Researcher: The target is NusG, a transcription termination and antitermination protein from the Rhizobium/Agrobacterium group. The site combines a helix with neighbouring strands and loops, and the design is an 88-residue minibinder.

Target sequence: MMQHNRDRNQQTVISNERLLRLAHVTAVEARRKRQIAMARRDRPDFDTQARWVVARCKSGLEQVIRDALAEQGIDCWCPCERRRLPPRRRKPALVVERPLFRGYLFVRVIPDNEAYAGLLLASRLQSLMGQDGKPYLMPETLMRQLQLSAKAAERRHMDAGDVPPMPDMLGKQVTIRSGPFADFVVTVRKVLSKRGQVVVDVPMFGGMSEVTVGVEAISE

Starting binder: MEETKEERKERQDRANLEKFEDLYEQIKEQVKELKEHPFEDSKPLAEIFKVIINFALEFMKFFNPTEEVEELKEKLRELKEEAEEIIQ

Modelled complex:
């Protein structure tokens, strides 16, 4: 009953406690990995059963979280708009991407509670929008239209940004100030100097359309 | 053999108008559901629908301003107001 017996008993209890804690940690990690796998796009029948949910995150982390989810095989979309910052002093014009819905992401998962739990474990998402633990499911038609519109706008903007600057207006990116195409950043394709007009390409759902506008309706 | 630039634009406008008619009907149904069965996230969902409506209205600025186009734009503006009522 001496100190040695107590120490031996403490060592034996500690060893058994350590084994039980290791088994517990291992089981928790296995469950966590299984739940995250339930959110992945490589699940059977994913393309037919998956639906879009809306996830909340801290504003400013949208793209970081999207990339982290993509690395884990989870389908995530962060719609962004492109903004052209004006050139300043020694710095050229800069194109930046900003999330269109700040603090929100669209995630595609098979709707079940294990997938939702796995999604929240996989990343720094705060919550899924919904009621009483049932996430709101975005209609597929709305998501398809939104994605098509965003992809078409992104393609047109990148194409315009690849055109080298010209000494005159030809090939320059300009902003339409008025009329039906106001606020569009477009590339001047043709200059009609005698008429005071330029021909620009503007994005439409069906592709790019050529439009003629007066120089008074554009800004550099 | 080849359609004129004006014929191509009319065809493209018609196709896109049909898509925006479908979009209007879908958002109308969702806004109706949010009004009838409000829940904790109704306001941010209505914000998302408002952004989608604004996308449609911005693209329709490039359509030939037919009676059908102007009618749909007005419907979308009214639906945007209904979404704003949920947000308030």
């Amino acid at each position: 009953m001496m100190q040695h017996n107590r120490d031996r008993n403490q060592q034996t209890v500690i060893s058994n406690e350590r084994l039980l804690r290791l088994a517990h940690v291992t089981a928790v990690e296995a469950r966590r990995k299984r739940q995250i796998a339930m959110a992945r796009r490589d699940r059977p029948d994913f393309d037919t059963q998956a639906r879009w949910v809306v996830a909340r995150c801290k504003s400013g982390l949208e793209q970081v979280i999207r990339d982290a989810l993509a690395e884990q095989g989870i389908d995530c979309w962060c719609p962004c708009e492109r903004r052209r910052l004006p050139p300043r002093r020694r710095k050229p014009a800069l194109v930046v991407e900003r999330p269109l819905f700040r603090g929100y992401l669209f995630v595609r998962v098979i709707p079940d509670n294990e997938a939702y739990a796995g999604l929240l474990l996989a990343s720094r998402l705060q919550s899924l929008m919904g009621q009483d633990g049932k996430p709101y499911l975005m209609p597929e038609t709305l998501m398809r239209q939104l994605q098509l519109s965003a992809k078409a706008a992104e393609r047109r903007h990148m194409d315009a940004g690849d055109v080298p600057p010209m000494p005159d207006m030809l090939g320059k990116q300009v902003t339409i100030r008025s009329g039906p195409f106001a606020d569009f950043v477009v590339t001047v394709r043709k200059v009609l100097s005698k008429r005071g007009q330029v021909v620009v390409d503007v994005p439409m759902f069906g592709g790019m359309s050529e439009v003629t506008v007066g120089v008074e309706a554009i800004s550099e | 053999m080849e359609e004129t630039k004006e014929e191509r634009k009319e065809r493209q406008d018609r196709a896109n108008l049909e898509k925006f008619e479908d979009l209007y009907e879908q958002i109308k149904e969702q806004v109706k559901e949010l009004k009838e069965h409000p829940f904790e996230d109704s306001k941010p969902l209505a914000e998302i629908f408002k952004v989608i409506i604004n996308f449609a209205l911005e693209f329709m600025k490039f359509f030939n301003p037919t009676e059908e186009v102007e009618e749909l734009k007005e419907k979308l503006r009214e639906l945007k107001e209904e979404a704003e009522e949920i947000i308030q």

How do they meet?

Modeller: Binder helix 1 lies against target Thr141, Leu142 and Gln145, the following loop meets target Met129 to Gln131 and Tyr136, and helix 2 covers target Leu100, Phe101 and Leu146. All structures and outcomes here are predicted rather than measured.

Researcher: What happens with binder Asp41 to Leu in the loop and Ile52 to Val in helix 2?

Modeller: Computed binding goes down, so the start remains the current lead. Asp41 forms a salt bridge with target Arg56 and hydrogen bonds to the Gly130 backbone, while Ile52 rests on target Leu146. Leucine's side chain can make neither polar interaction, which may matter, but the variant has no reliable pose and the mutations cannot be separated.

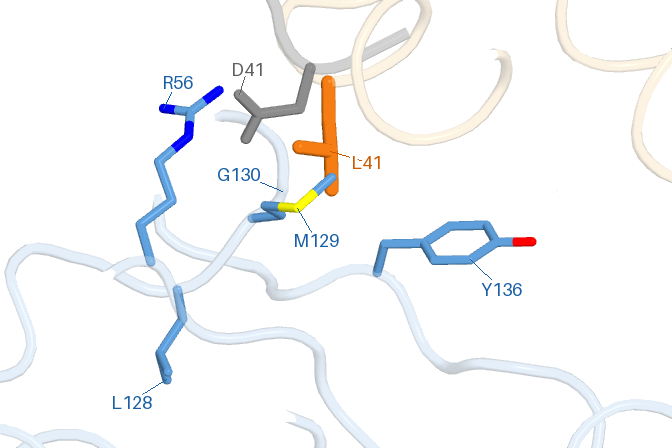
Asp41 to Leu on the earlier pose, with the old side chain gray, the new one orange, and target residues including Arg56 and Gly130 blue. Each close-up shows one of several predicted models, with close polar atoms joined by dashes; some don't hold up in repeat predictions, and the text doesn't count them.

Researcher: And Phe59 to Gln, in helix 2?

Modeller: The modelled interaction gets stronger, making this the current lead. Phenylalanine only grazes target Pro203, whereas glutamine hydrogen bonds to target Ser149 in a shifted pose. An amide plausibly suits this polar spot better.

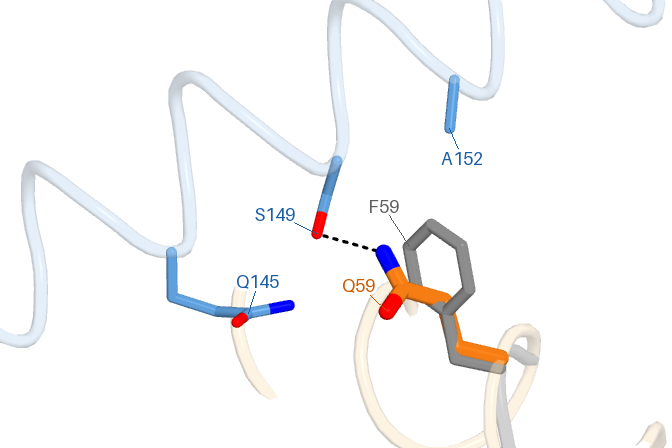
Phe59 to Gln near target Gln145, Ser149 and Ala152, with the old binder on the new pose.

Researcher: What about Ile52 to Ala with Asn54 to Trp, in the same helix?

Modeller: The pair is predicted to be helpful and is kept. Alanine nearly loses touch with target Leu146. Tryptophan still lies against target Pro180 but gives up asparagine's hydrogen bonds to the Pro180 and Ala182 backbone. These contacts do not explain the gain.

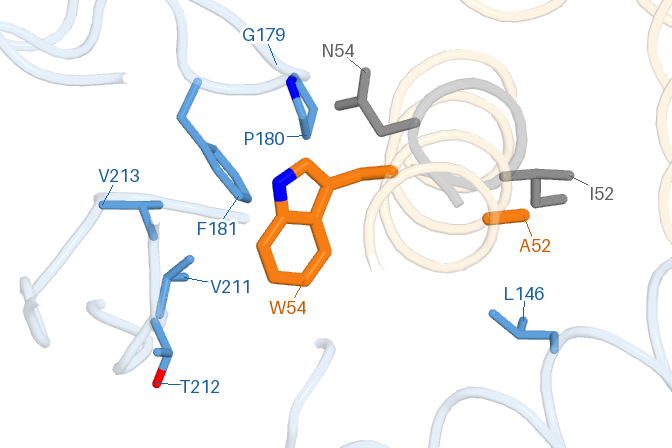
Asn54 to Trp and Ile52 to Ala, with target Leu146 and Pro180.

Researcher: How about Phe39 to Asn in the loop and Phe49 to Arg in helix 2?

Modeller: Computed binding drops sharply, and neither is kept. In the current lead both rings touch target Tyr136, with Phe39 also on target Gly130 and Gln131, and Phe49 on target Leu142. The variant cannot be placed confidently, but polar replacements probably spoil this nonpolar packing.

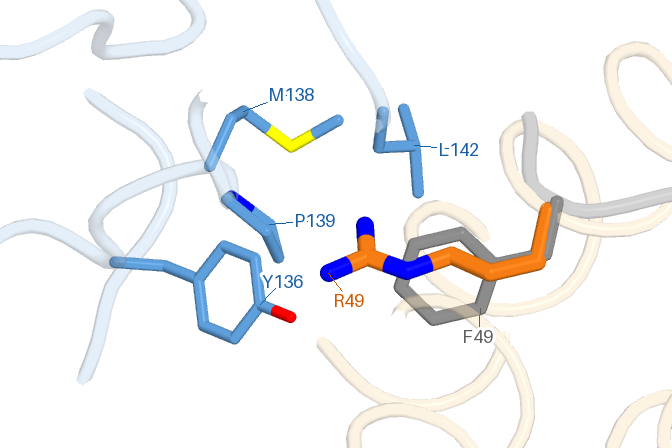
Phe49 to Arg on the earlier pose, near target Tyr136 and Leu142.

Researcher: What do Glu47 to Ile and Ile48 to Val do in helix 2?

Modeller: They are predicted to be very harmful, so the current lead stands. Both positions lose target Phe205. Ile47 merely brushes target Phe101, while Val48 retains target Phe101 and Phe106. The shorter valine may fill this aromatic patch less well, though either mutation could be responsible.

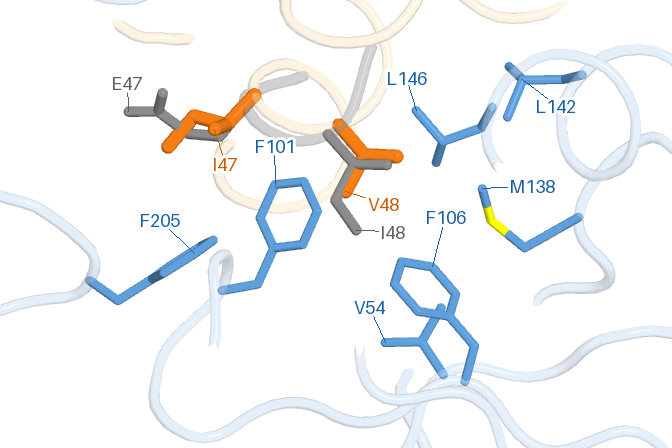
Ile48 to Val and Glu47 to Ile, with target Phe101, Phe106 and Phe205.

Researcher: And Ala52 to Ile, Phe55 to Trp and Phe62 to Ser, along that helix?

Modeller: Computed binding goes up, and all three enter the current lead. The pose shifts, and the restored isoleucine sits against target Phe101 and Leu146, where alanine hardly reached. Trp55 covers much the same surface as phenylalanine, including target Leu100, Ser149 and Ala150. Ser62 skims target Arg156, whereas Phe62 had no steady partner. Fuller hydrophobic packing may contribute, but no mutation is isolated.

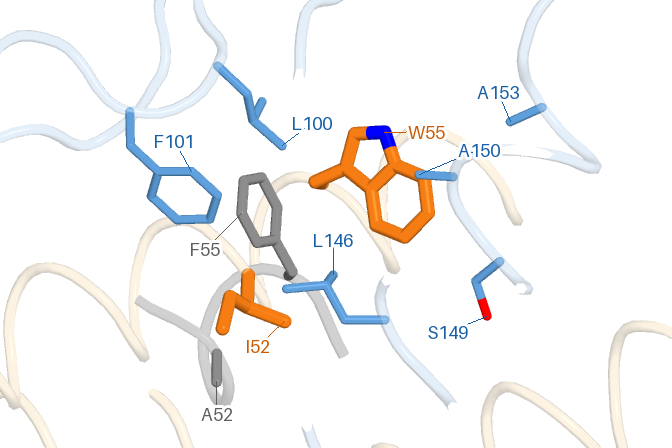
Phe55 to Trp and Ala52 to Ile, with target Leu100, Phe101 and Leu146.

Researcher: In helix 1, what of Asn16 to Tyr and Gln30 to Phe?

Modeller: The modelled interaction gets much weaker, and the pair is dropped. Tyrosine turns glancing contacts with target Ala152 and Arg156 into packing and a hydrogen bond to the Arg156 backbone. Phe30 keeps target Pro139 and adds Leu142, but loses glutamine's hydrogen bond to target Tyr136. That loss, along with the lost bond from binder Gln59 to target Arg156, may outweigh the gains.

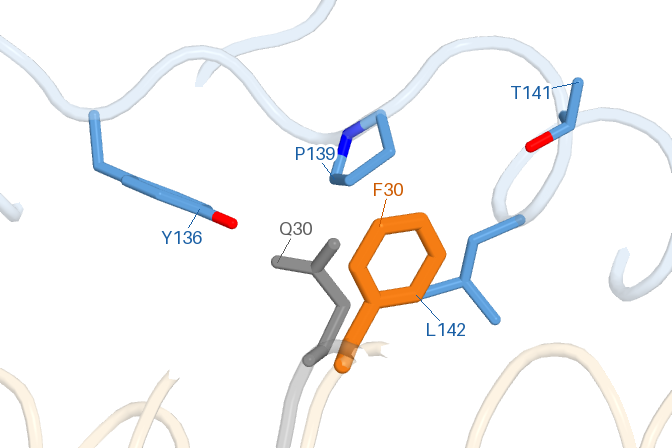
Gln30 to Phe, with target Tyr136, Pro139 and Leu142.

Researcher: What about Asp22 to Gln in helix 1 and Trp54 to Asn in helix 2?

Modeller: This variant is predicted to be helpful and becomes the current lead. Position 22 rests on target Gln145 either way. Trp54 only brushes target Glu81, Arg83 and Leu100, and asparagine has no stable contact. The contacts offer no clear reason for the improvement.

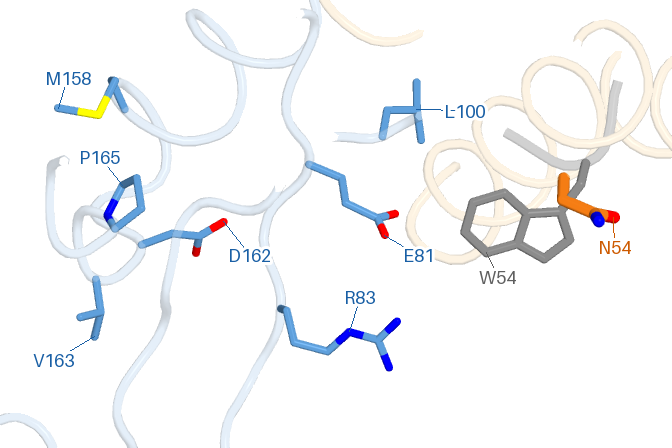
Trp54 to Asn, with target Glu81, Arg83 and Leu100.

Researcher: Suppose Leu23 to Phe, in helix 1, accompanies Ile48 to Val?

Modeller: Computed binding falls steeply, so neither carries forward. Phe23 adds target Leu142 to leucine's partners, Gln145 and Leu146, and Val48 adds target Phe106 to Phe101 and Tyr104. However, the binder loop loses its packing against target Tyr136 and its hydrogen bond to Gln131. Resized side chains may disturb the fit nearby.

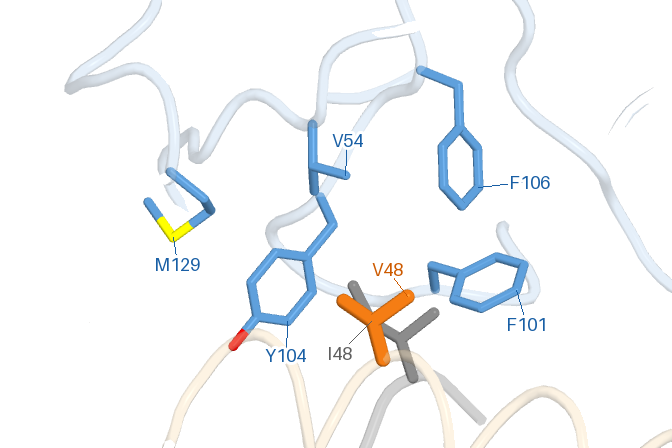
Ile48 to Val, with target Phe101, Tyr104 and Phe106.

Researcher: And Gln26 to Phe in helix 1, with Phe39 to Val?

Modeller: The combination is predicted to be very harmful and is set aside. Gln26 normally lies on target Thr141 and Leu142, and Phe39 on the target loop. With no trustworthy pose for the variant, its contacts are unknown.

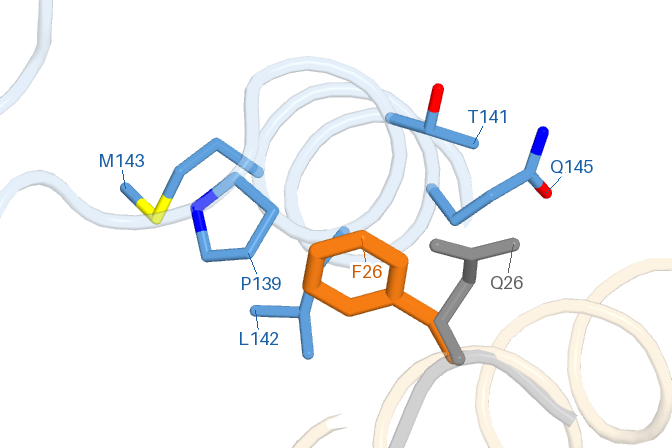
Gln26 to Phe on the earlier pose, near target Thr141 and Leu142.

Researcher: What does Phe39 to Val do alone?

Modeller: The modelled interaction gets far weaker, so phenylalanine stays. Its ring spans target Gly130, Gln131 and Tyr136, while valine reaches only Gln131. Hydrophobicity alone seems insufficient without that broad, flat surface. This mutation could also account for the preceding result.

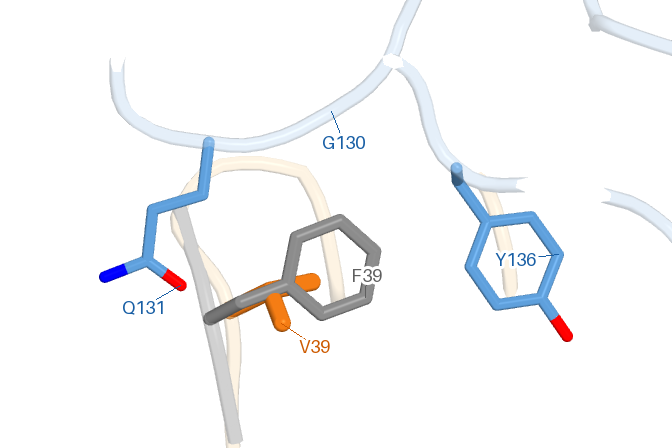
Phe39 to Val, with target Gly130, Gln131 and Tyr136.

Researcher: How about Glu40 to Phe in the loop, plus Ile48 to Gln?

Modeller: Computed binding goes down a long way, and the current lead is unchanged. Glu40 hydrogen bonds through its backbone to target Gln131, and Ile48 sits against target Phe101 and Tyr104. No dependable pose emerges, but a polar amide would plausibly suit those rings poorly.

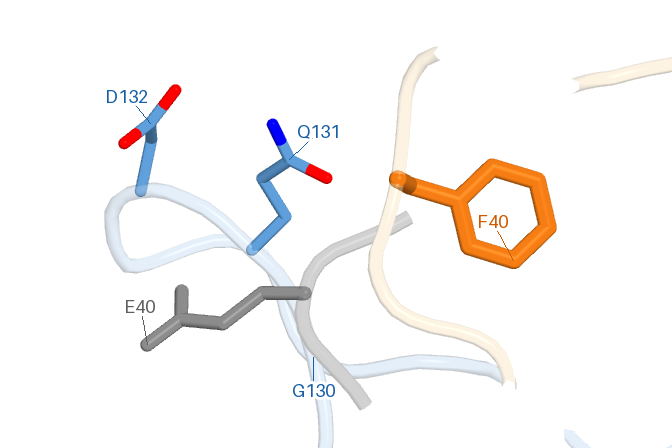
Glu40 to Phe on the earlier pose, near target Gln131 and Asp132.

Researcher: And Phe20 to His, in helix 1?

Modeller: It is predicted to be very harmful and is not kept. Phenylalanine leans on target Ser149, whereas histidine finds no lasting contact, and binder Glu40 loses its bond to target Gln131. The smaller, more polar ring may seat the helix less well.

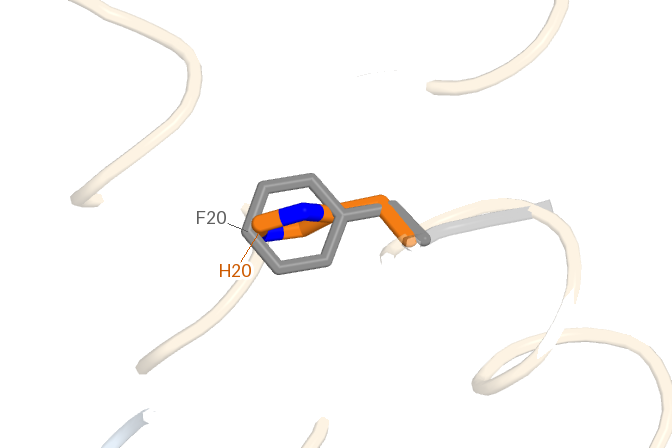
Phe20 to His, with the old binder on the new pose and no target residue near enough to draw.

Researcher: What about its neighbour, Lys19 to Thr?

Modeller: The modelled interaction weakens greatly, so lysine remains. It stretches across target Leu148, Ser149 and Ala152, while threonine touches only Ser149. A short, branched side chain probably lacks the reach, and it is also less favourable in a helix.

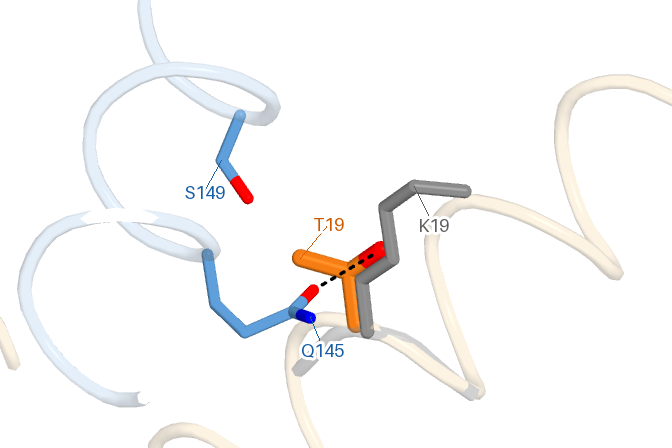
Lys19 to Thr near target Gln145 and Ser149, with the old binder on the new pose.

Researcher: And Lys19 to Glu together with Gln26 to Leu?

Modeller: The pair is predicted to be harmless, but brings no clear gain and is not adopted. Glu19 trades lysine's packing for a hydrogen bond from its backbone to target Gln145. Leu26 keeps target Thr141 and Leu142 and adds Gln145. Positive charge at 19 therefore seems dispensable, although leucine may be offsetting a loss.

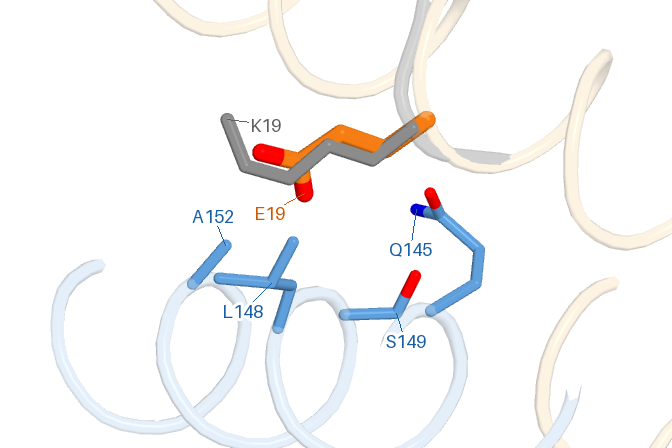
Lys19 to Glu, with target Gln145, Leu148, Ser149 and Ala152.

Researcher: What follows from Leu23 to Ala and Glu40 to Asp?

Modeller: Computed binding goes down sharply, and both are discarded. In a shifted pose, alanine only grazes the target helix where leucine pressed on Gln145 and Leu146. Asp40 loses the backbone bond to target Gln131, though it also avoids the like charge of target Asp132. Either the lost packing or the lost bond could be to blame.

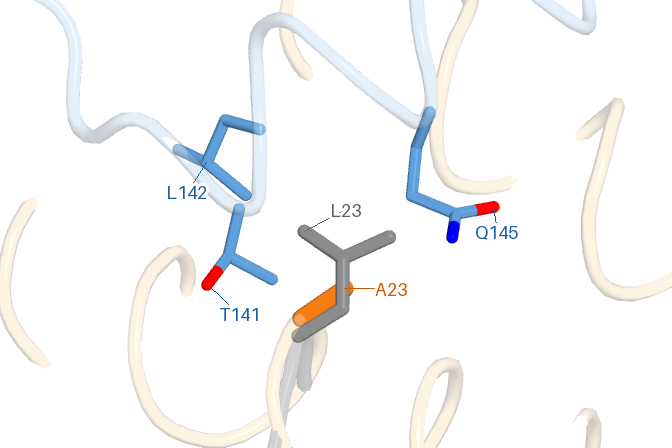
Leu23 to Ala near target Thr141, Leu142 and Gln145, with the old binder on the new pose.

Researcher: And Pro44 to Phe with Leu45 to Gln, early in helix 2?

Modeller: The modelled interaction gets much weaker, and the current lead holds. Proline touches target Met129, and phenylalanine adds target Val54, Phe101, Tyr104 and Phe106. Gln45 hardly meets target Tyr136, whereas leucine covered it and Met129. The pose moves and helix 1 loses contacts, suggesting that added bulk, lost hydrophobic packing or both unseat the binder.

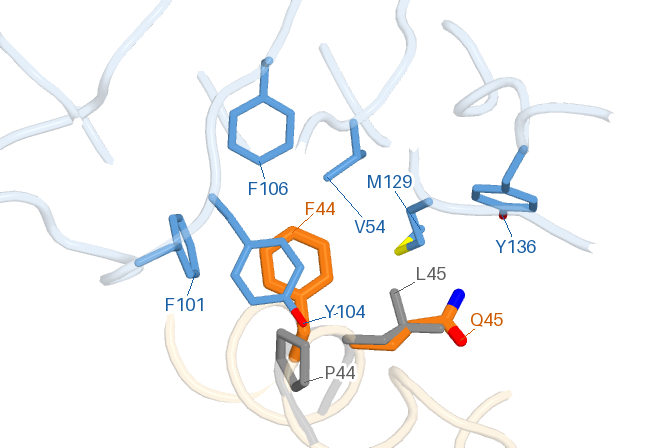
Pro44 to Phe and Leu45 to Gln near target Tyr104, Met129 and Tyr136, with the old binder on the new pose.

Researcher: Which design ranks best overall?

Modeller: The one that differs from the start by Asp22 to Gln, Phe55 to Trp, Phe59 to Gln and Phe62 to Ser. Its predicted binding is far better, and its interface is modelled confidently.

Final binder: MEETKEERKERQDRANLEKFEQLYEQIKEQVKELKEHPFEDSKPLAEIFKVIINWALEQMKSFNPTEEVEELKEKLRELKEEAEEIIQ

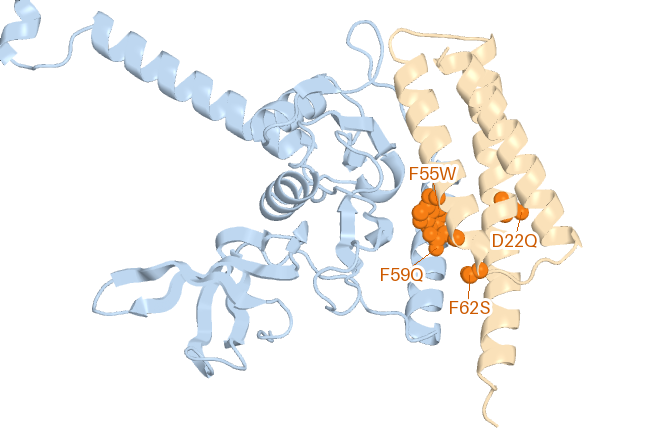
The final complex, with the target pale blue, the binder pale orange and side chains that differ from the start as orange spheres.

Researcher: So what does this target want from a binder?

Modeller: The clearest evidence, from single mutations, is that the predictions favor phenylalanine at binder position 39 against target Gly130, Gln131 and Tyr136, phenylalanine at 20 and a long side chain at 19 beside target Ser149, and glutamine over phenylalanine at 59.

Combined mutations suggest, less certainly, keeping hydrophobic Leu23 and Ile52 on target Leu146, Leu45 on target Met129, Ile48 on target Phe101 and Trp55 on target Leu100, although alanine at 52 appears in one improved variant. They also favor compact Pro44 and the hydrogen bonds from binder Gln30, Glu40 and Asp41 to the target loop.

The predictions argue against shrinking binder residues 19, 20 or 39, placing polar side chains at 45, 48 or 49, and adding large rings that gain local contacts while the rest of the interface loses them.